The target is a Nudix hydrolase domain-containing protein from Chloroflexota.

Target sequence: MDIRVRPTGILIENDRILLVRQYVTATRGWSLPGGKLEAGETIEQCLVREIKEETGLDIQVKELLYVTDRFRGSDIHIVHMSFLVERMGKKPGEFDWNYDDPNPSSSSTKLREIKMVLIDELTAYGFTHVFQQLVKAGFPGRGSYKGDYHAFYGEPPPHERR

Starting minibinder: SFLDKFTENTVMTEKQFFEYVEKREAALDYVENSDDEDIEEIKEEAKKEWVTAVKAIEKNLPLFKGNNSEEMEKMKKRAKELIEGMKKVIKSQ

Modelled complex:
Amino acid sequence: MDIRVRPTGILIENDRILLVRQYVTATRGWSLPGGKLEAGETIEQCLVREIKEETGLDIQVKELLYVTDRFRGSDIHIVHMSFLVERMGKKPGEFDWNYDDPNPSSSSTKLREIKMVLIDELTAYGFTHVFQQLVKAGFPGRGSYKGDYHAFYGEPPPHERR
Amino acid sequence: SFLDKFTENTVMTEKQFFEYVEKREAALDYVENSDDEDIEEIKEEAKKEWVTAVKAIEKNLPLFKGNNSEEMEKMKKRAKELIEGMKKVIKSQ
């Protein structure tokens, strides 16, 4: 059994949330930026490093918004910890979004794309309606354990015909 | 993304083929060398998806037989090496 901590960042600007996609395969979806906590770093250091690597953005970590967890297969237990993040002051010439585009995107690496997605469109990007409502409500009950990761992301709820 | 446009039945221009090969080469390098936390899941996805990708390259490669330029000959060699590398991943445990 491998237990992993995966900090992620919630960056919200202009009613949009920052998502990242890795398209090494066509089936990789959009997700919150972040990554596995490594030996020798704090959660804050991990999140700053991962977001810089994945998006090129310099951010500061704010408060913990929620914790979820899940199993991946039989061997991996992943604890997701999502933090509010904000861009550190933008310098002249730094990357910035063109918000005349409803969902602006950019290639951050050869195989990664980043996008600022309207909160109202989150369900088109693999997030559940429950997560979308949590974001729209401003994350009431910050810092709480919210149970299974898939309540927020991944497989849609089973379609019930009854 | 660019890669999603191409199936085993898609005829590519030379420019599209060069870009397709380049992106699949980057993906193969990533699968072989990355420390991505999701790498085992990505490998399993690649095993399924790359069957189609190999067929797409194999379908298009003969369509350029009339181009004998040095650039095209290098691309043909790269494409054949890419096919072999992708096949190893497809068949791996």
């Amino acid at each position: 059994m491998d237990i992993r901590v995966r900090p992620t960042g919630i960056l919200i600007e202009n009613d949009r949330i920052l998502l990242v996609r890795q398209y090494v395969t066509a089936t990789r979806g959009w997700s919150l930026p972040g990554g596995k906590l490594e030996a020798g770093e704090t959660i804050e250091q991990c999140l700053v490093r991962e977001i810089k690597e994945e998006t090129g953005l310099d951010i500061q970590v704010k408060e913990l918004l929620y914790v979820t967890d899940r199993f991946r297969g039989s061997d991996i237990h992943i604890v997701h910890m999502s933090f509010l993040v904000e861009r550190m002051g933008k310098k002249p010439g730094e990357f910035d979004w063109n918000y005349d585009d409803p969902n602006p995107s950019s290639s951050s690496t050869k195989l990664r794309e980043i996008k600022m997605v309207l909160i109202d469109e989150l369900t088109a990007y693999g997030f559940t309606h429950v997560f979308q409502q949590l974001v729209k409500a401003g994350f009431p009950g910050r810092g709480s354990y919210k149970g299974d990761y898939h309540a927020f992301y991944g497989e849609p709820p089973p379609h019930e015909r009854r | 993304s660019f890669l999603d446009k191409f199936t085993e039945n898609t005829v590519m221009t030379e420019k599209q083929f060069f870009e397709y090969v380049e992106k699949r080469e980057a993906a193969l390098d990533y699968v072989e060398n990355s420390d991505d936390e999701d790498i085992e899941e990505i490998k399993e996805e690649a095993k399924k998806e790359w069957v189609t990708a190999v067929k797409a390259i194999e379908k298009n490669l003969p369509l350029f037989k009339g181009n004998n330029s040095e650039e095209m000959e290098k691309m043909k060699k790269r494409a054949k090496e890419l096919i072999e590398g992708m096949k190893k991943v497809i068949k791996s445990q």

All structures and binding changes described here are computational predictions, with nothing measured at the bench.

## Mutant 1: E40D

E40D is predicted to be tolerated, with no real change from the starting design. Binder position 40 is in helix 2, and in this design neither glutamate nor the shorter aspartate keeps up a contact with the target. The starting design remains the running best.

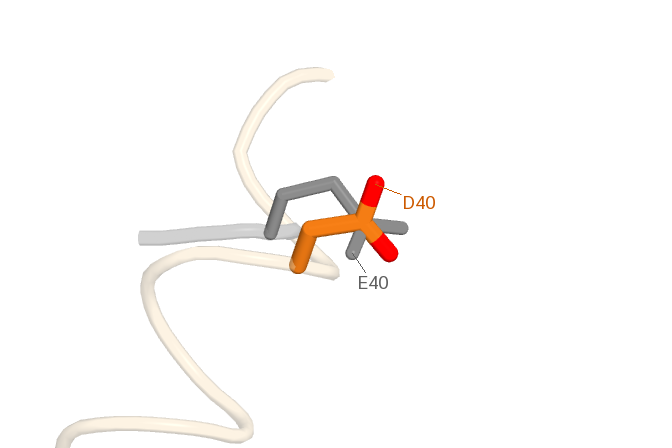
E40D, with no target residue near enough to draw; close-ups show the old side chain in gray, the new one in orange and any target residues in blue. Dashes in these pictures mark polar contacts in a single prediction; some don't hold up in repeat predictions, and the text doesn't count them.

## Mutant 2: D4V

D4V is predicted to boost binding and becomes the running best. The aspartate, in the binder's N-terminal loop, forms a salt bridge with target R21, whereas valine rests against the ring of target Y23.

Elsewhere, binder R24 gains hydrogen bonds to the backbone of target Y23 and V24, binder A26 meets target K110, and binder D36 loses its hydrogen bond to target Q22. A nonpolar side chain probably suits the surface around target Y23, though these neighboring shifts may also contribute.

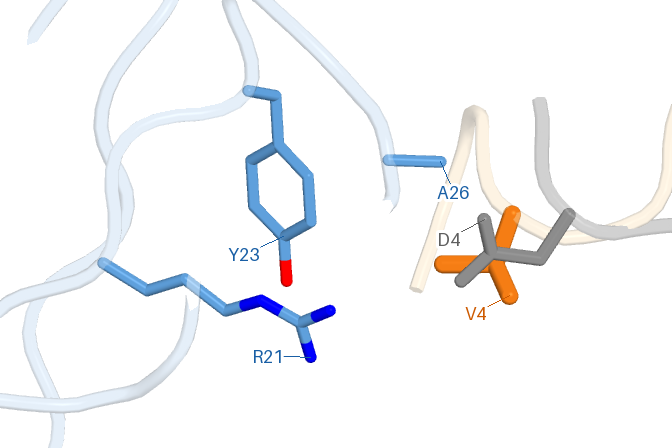
D4V with target R21, Y23 and A26.

## Mutant 3: E41Y

E41Y is predicted to be severely damaging, so E41 stays. This helix 2 glutamate only grazes target R28 and R72, while tyrosine lies against R72. Closer contact is not necessarily better: the likely cost is removing a negative charge from an arginine-rich patch, where it can attract even at some distance.

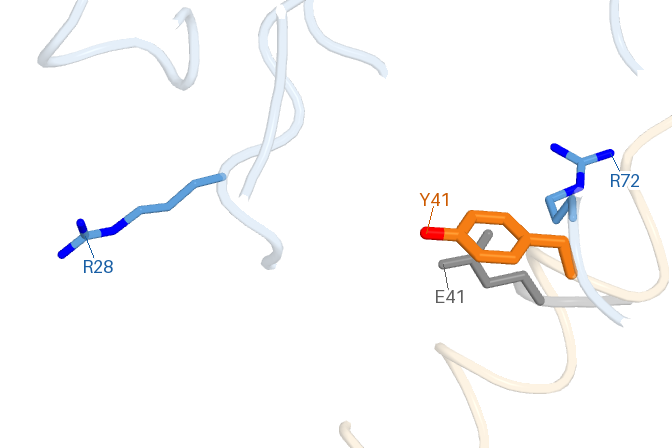
E41Y beside target R28 and R72.

## Mutant 4: D38V

Binding is predicted to diminish sharply with D38V, and the replacement is dropped. Binder D38, in the loop leading into helix 2, sits against target R28 and forms salt bridges with both it and target R72. The mutant cannot be placed reliably on the target, so the valine's contacts are unknown. Lost charge pairing is a reasonable guess at the cause.

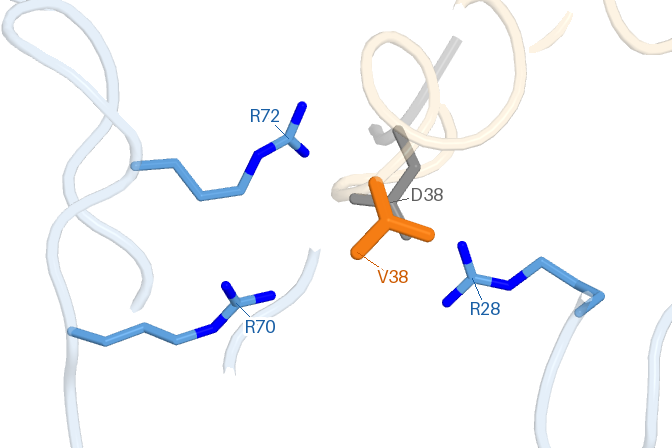
D38V with target R28, R70 and R72.

## Mutant 5: E37W

E37W is predicted to be advantageous, making D4V + E37W the running best. In the same binder loop, E37 forms a salt bridge with target R6 and uses its backbone to hydrogen-bond to target R4 and R72. Tryptophan keeps the backbone bond to R4 and spreads across target R6, K36, I78 and H80.

Binder E40 also gains a salt bridge with target R4, while binder D38 loses its bridge to target R72. Arginine and lysine have long hydrocarbon stems, so even a basic patch can seat a large ring, and that packing plausibly outweighs the lost charge.

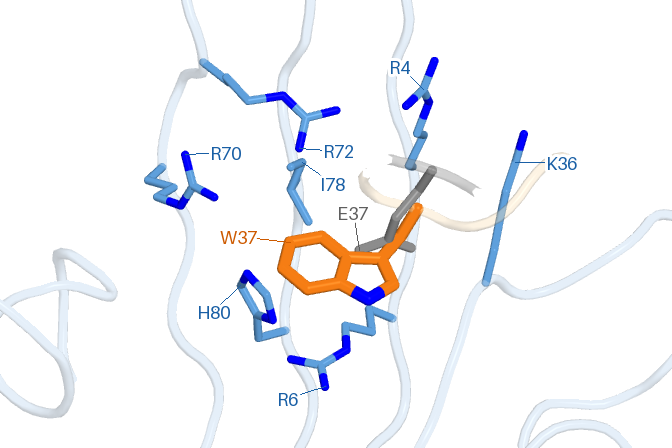
E37W among target R4, R6, K36, R70, R72, I78 and H80.

## Mutant 6: K91E

K91E is predicted to diminish binding greatly and is not carried forward. Position 91 lies in helix 3, near the binder's C terminus, and neither lysine nor glutamate holds a contact with the target. The contacts do not explain this result.

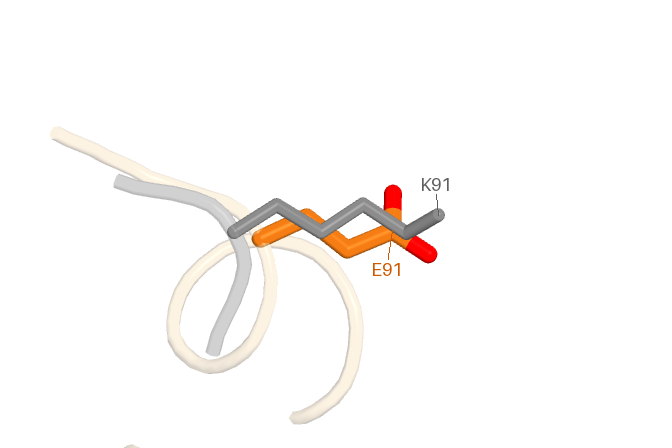
K91E, with no target residue close enough to show.

## Mutant 7: K23F

With K23F, the prediction is a boost in binding, and the running best becomes D4V + K23F + E37W. The helix 1 lysine hydrogen-bonds to the backbone of target K110. Phenylalanine instead nestles against target Y23 and L111, nonpolar side chains from separate loops that appear to suit an aromatic partner.

The surroundings adjust too. Binder R24 gives up its bonds to the backbone of target Y23 and V24, but the backbone of binder S1 now bonds to target Y23, binder W50 bonds to the backbone of target V24, and binder V4 reaches target T25.

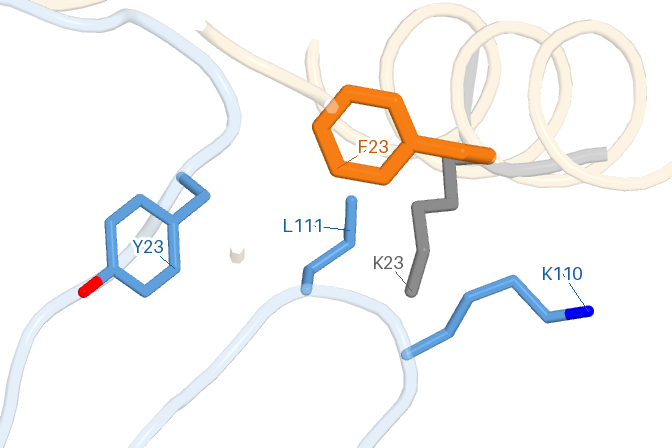
K23F with target Y23, K110 and L111.

## Mutant 8: W37E

The reversion W37E is predicted to be damaging, so tryptophan stays. Glutamate recovers the salt bridge with target R6 and bonds to the backbone of target K36, but leaves target I78 and H80 uncovered. Binder D36 and D38 regain their links to target Q22 and R72, respectively, while binder E40 loses its hold on target R4, R72 and I76. The restored polar contacts apparently cannot make up for the ring and the arrangement that accompanies it.

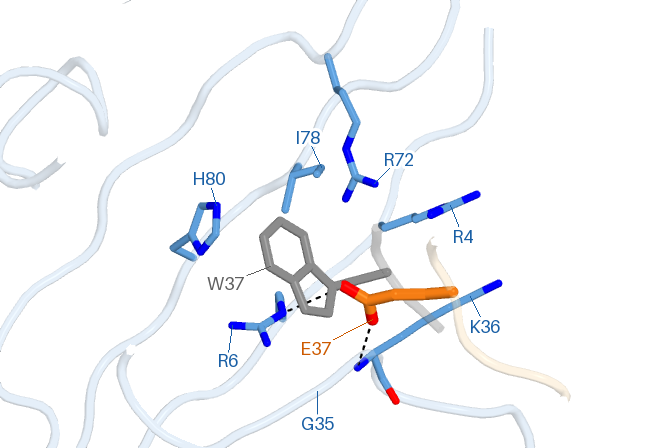
W37E among target R4, R6, G35, K36, R72, I78 and H80.

## Mutant 9: E45K

E45K is predicted to be highly damaging, and the running best stands. In helix 2, binder E45 touches and hydrogen-bonds to target T25 and forms a salt bridge with target R28. Lysine retains only the packing against T25, and binder E41 loses a salt bridge with target R70. Either the missing polar contacts or a positive charge beside target R28 could be responsible; this mutant alone cannot separate them.

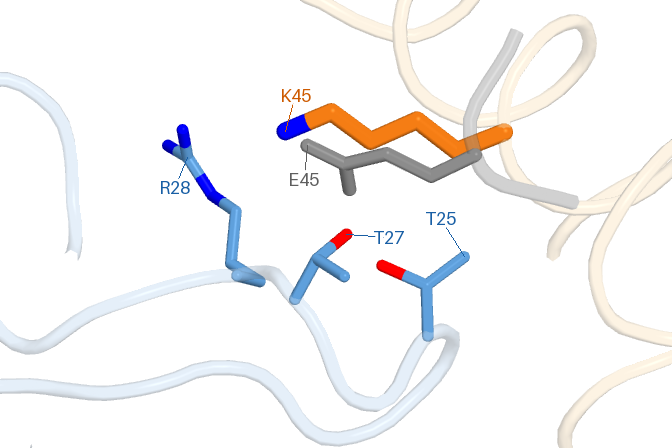
E45K beside target T25, T27 and R28.

## Mutant 10: K91E

K91E, now made in the design containing F23, is predicted to be neutral and is not kept. Once more, neither side chain engages the target. Nothing in the contacts accounts for the difference from mutant 6, so that earlier penalty is weak evidence that the binder needs lysine here.

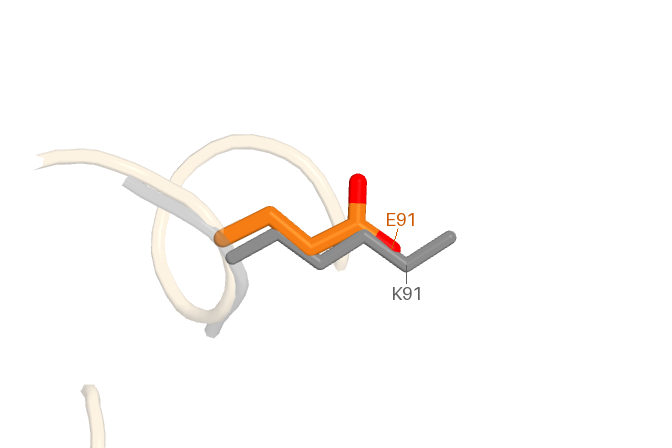
K91E, with no target residue within drawing range.

## Mutant 11: A27V

A27V is predicted to diminish binding steeply, so alanine is retained. This helix 1 residue sits against target V24 as either alanine or valine. With valine, however, binder Y30 stops packing against target Q22, and binder E40 loses its salt bridges with target R4 and R72. That suggests a tight spot where added bulk nudges the binder out of position.

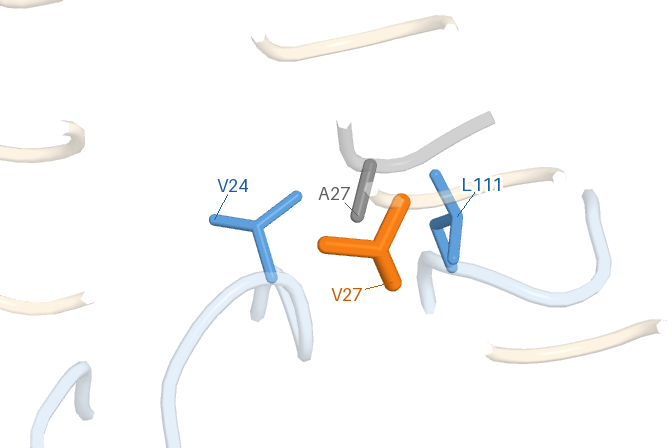
A27V with target V24 and L111.

## Mutant 12: A27L

A27L is predicted to be very damaging as well and is discarded. Leucine touches target L111 in addition to V24, but binder W37 slips off target H80, and binder E40 parts from target R4 and I76. Leucine, unlike valine, is comfortable in helices, so size is the simpler explanation for both results.

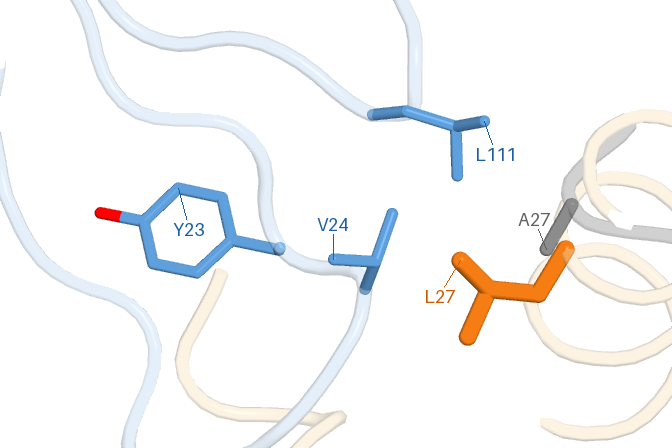
A27L with target Y23, V24 and L111.

## Mutant 13: V31L

V31L is predicted to be tolerated, leaving the running best unchanged. Farther along helix 1, valine only brushes target V24, and leucine makes fuller contact. There seems to be more room here than at binder position 27, although filling it brings no predicted gain.

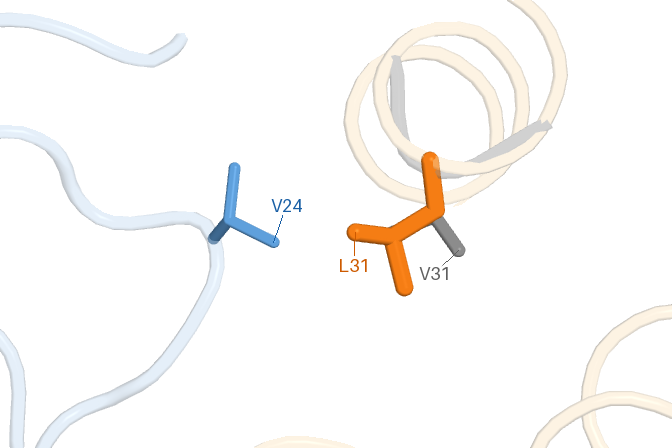
V31L next to target V24.

## Mutant 14: W37F

Predicted binding diminishes with W37F, so W37 remains. Phenylalanine preserves the backbone hydrogen bond to target R4 and lies against target R4, R6, K36 and I78, but falls short of H80. Binder D38 gains contacts with target R28 and R72, while binder E40 loses target I76 and binder E41 loses target R70. Together with the glutamate result, this suggests that the site rewards the reach of tryptophan's larger ring system.

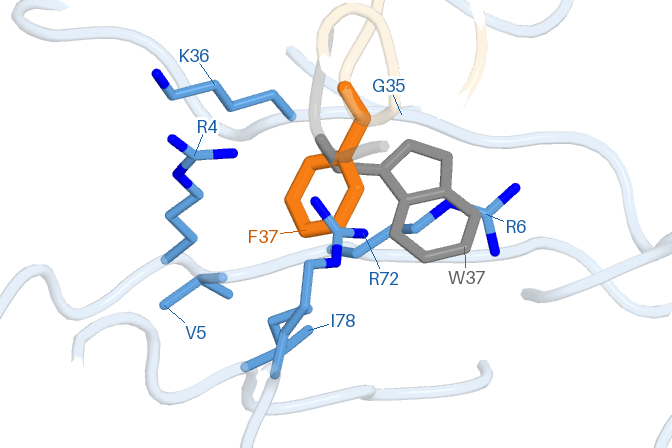
W37F among target R4, V5, R6, G35, K36, R72 and I78.

## Mutant 15: I42L

I42L is predicted to make little difference and is not adopted. Both isomers fit against target V24 and R28 from helix 2, so the exact branching seems unimportant. Binder E40 loses its salt bridge with target R72 at no evident cost.

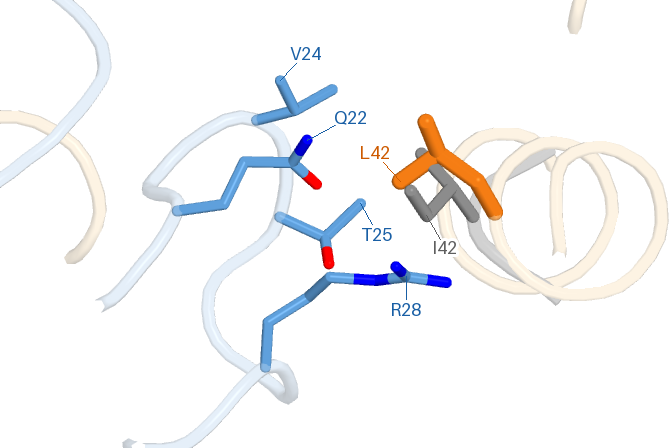
I42L with target Q22, V24, T25 and R28.

## Mutant 16: E45N

E45N is predicted to be tolerated, without displacing the running best. Asparagine stays against target T25, hydrogen-bonds to target T27 instead of T25, and cannot form the salt bridge with target R28. Binder D36 picks up a bridge to that arginine, which may compensate.

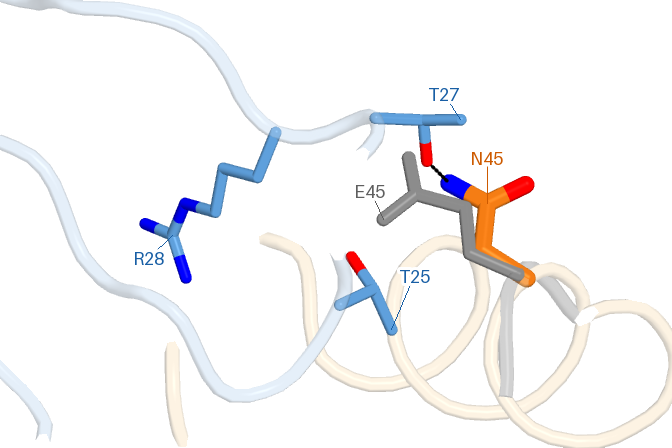
E45N beside target T25, T27 and R28.

## Mutant 17: E45L

For E45L, predicted binding is essentially unchanged, and the running best holds. Leucine lies across target T25, T27 and R28 with no polar bonds. Binder F23 gains contact with target K110, while binder E40 loses its bridge to target R72 and binder I42 leaves target R28. Since the glutamate's polar contacts look dispensable, the E45K penalty more likely comes from positive charge.

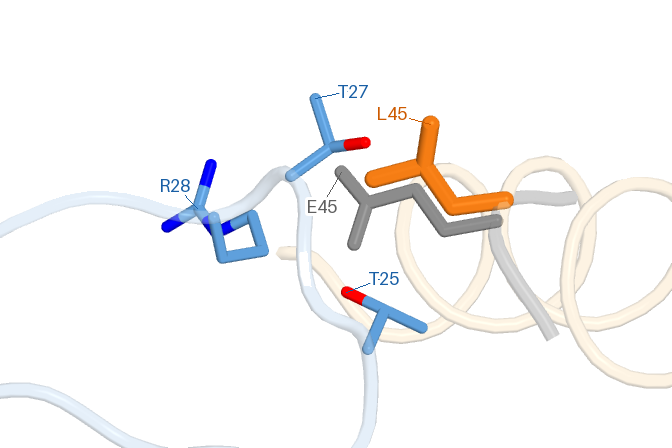
E45L with target T25, T27 and R28.

## Mutant 18: E45D

E45D is also predicted to be neutral, so glutamate stays. Aspartate touches target T25 and T27 and hydrogen-bonds to T27, but makes no salt bridge with target R28. Binder E49 loses its hydrogen bonds to target T27, and binder E40 its bridge to target R72. Of the side chains tried at position 45, only the positive one is penalized.

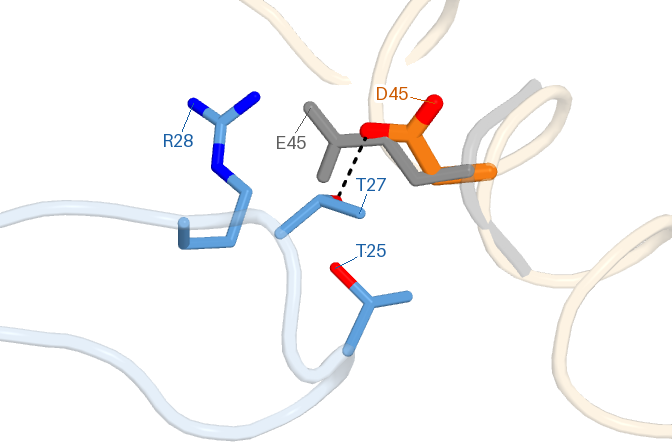
E45D near target T25, T27 and R28.

## The final design

The overall best is mutant 7, D4V + K23F + E37W. It is predicted to bind far better than the starting design, and its interface is modelled with confidence.

Final sequence: SFLVKFTENTVMTEKQFFEYVEFREAALDYVENSDDWDIEEIKEEAKKEWVTAVKAIEKNLPLFKGNNSEEMEKMKKRAKELIEGMKKVIKSQ

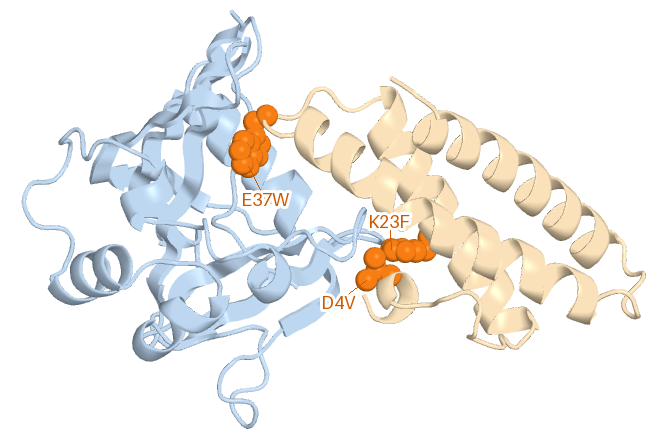
The whole final complex, with the target in pale blue, the binder in pale orange and the side chains that differ from the start as orange spheres.

## What this target wants from a binder

The predictions favor nonpolar coverage of the target loops carrying Y23, V24 and L111. On the binder, that means valine at 4 and phenylalanine at 23, alongside the packing from A26, Y30 and I42. Position 27 does best as alanine, since both larger residues tried are strongly penalized. Leucine is acceptable at 31 and 42 but adds nothing.

Against the target's strands, the predictions favor a large aromatic side chain with acidic neighbors. Tryptophan at binder position 37 covers target R6, K36, I78 and H80 and outperforms both glutamate and phenylalanine. Binder D38, E40 and E41 pair with the arginine cluster of target R4, R28, R70 and R72. Positions 38 and 41 are best left acidic, though each was probed with only one replacement.

Binder E45 and E49 cover the target loop from T25 to T27, and position 45 accepts acidic, neutral polar or aliphatic side chains. The changes to avoid, going by the predictions, are positive charge at 45, extra bulk at 27, a smaller side chain at 37, and hydrophobic or aromatic residues in place of the acids at 38 and 41.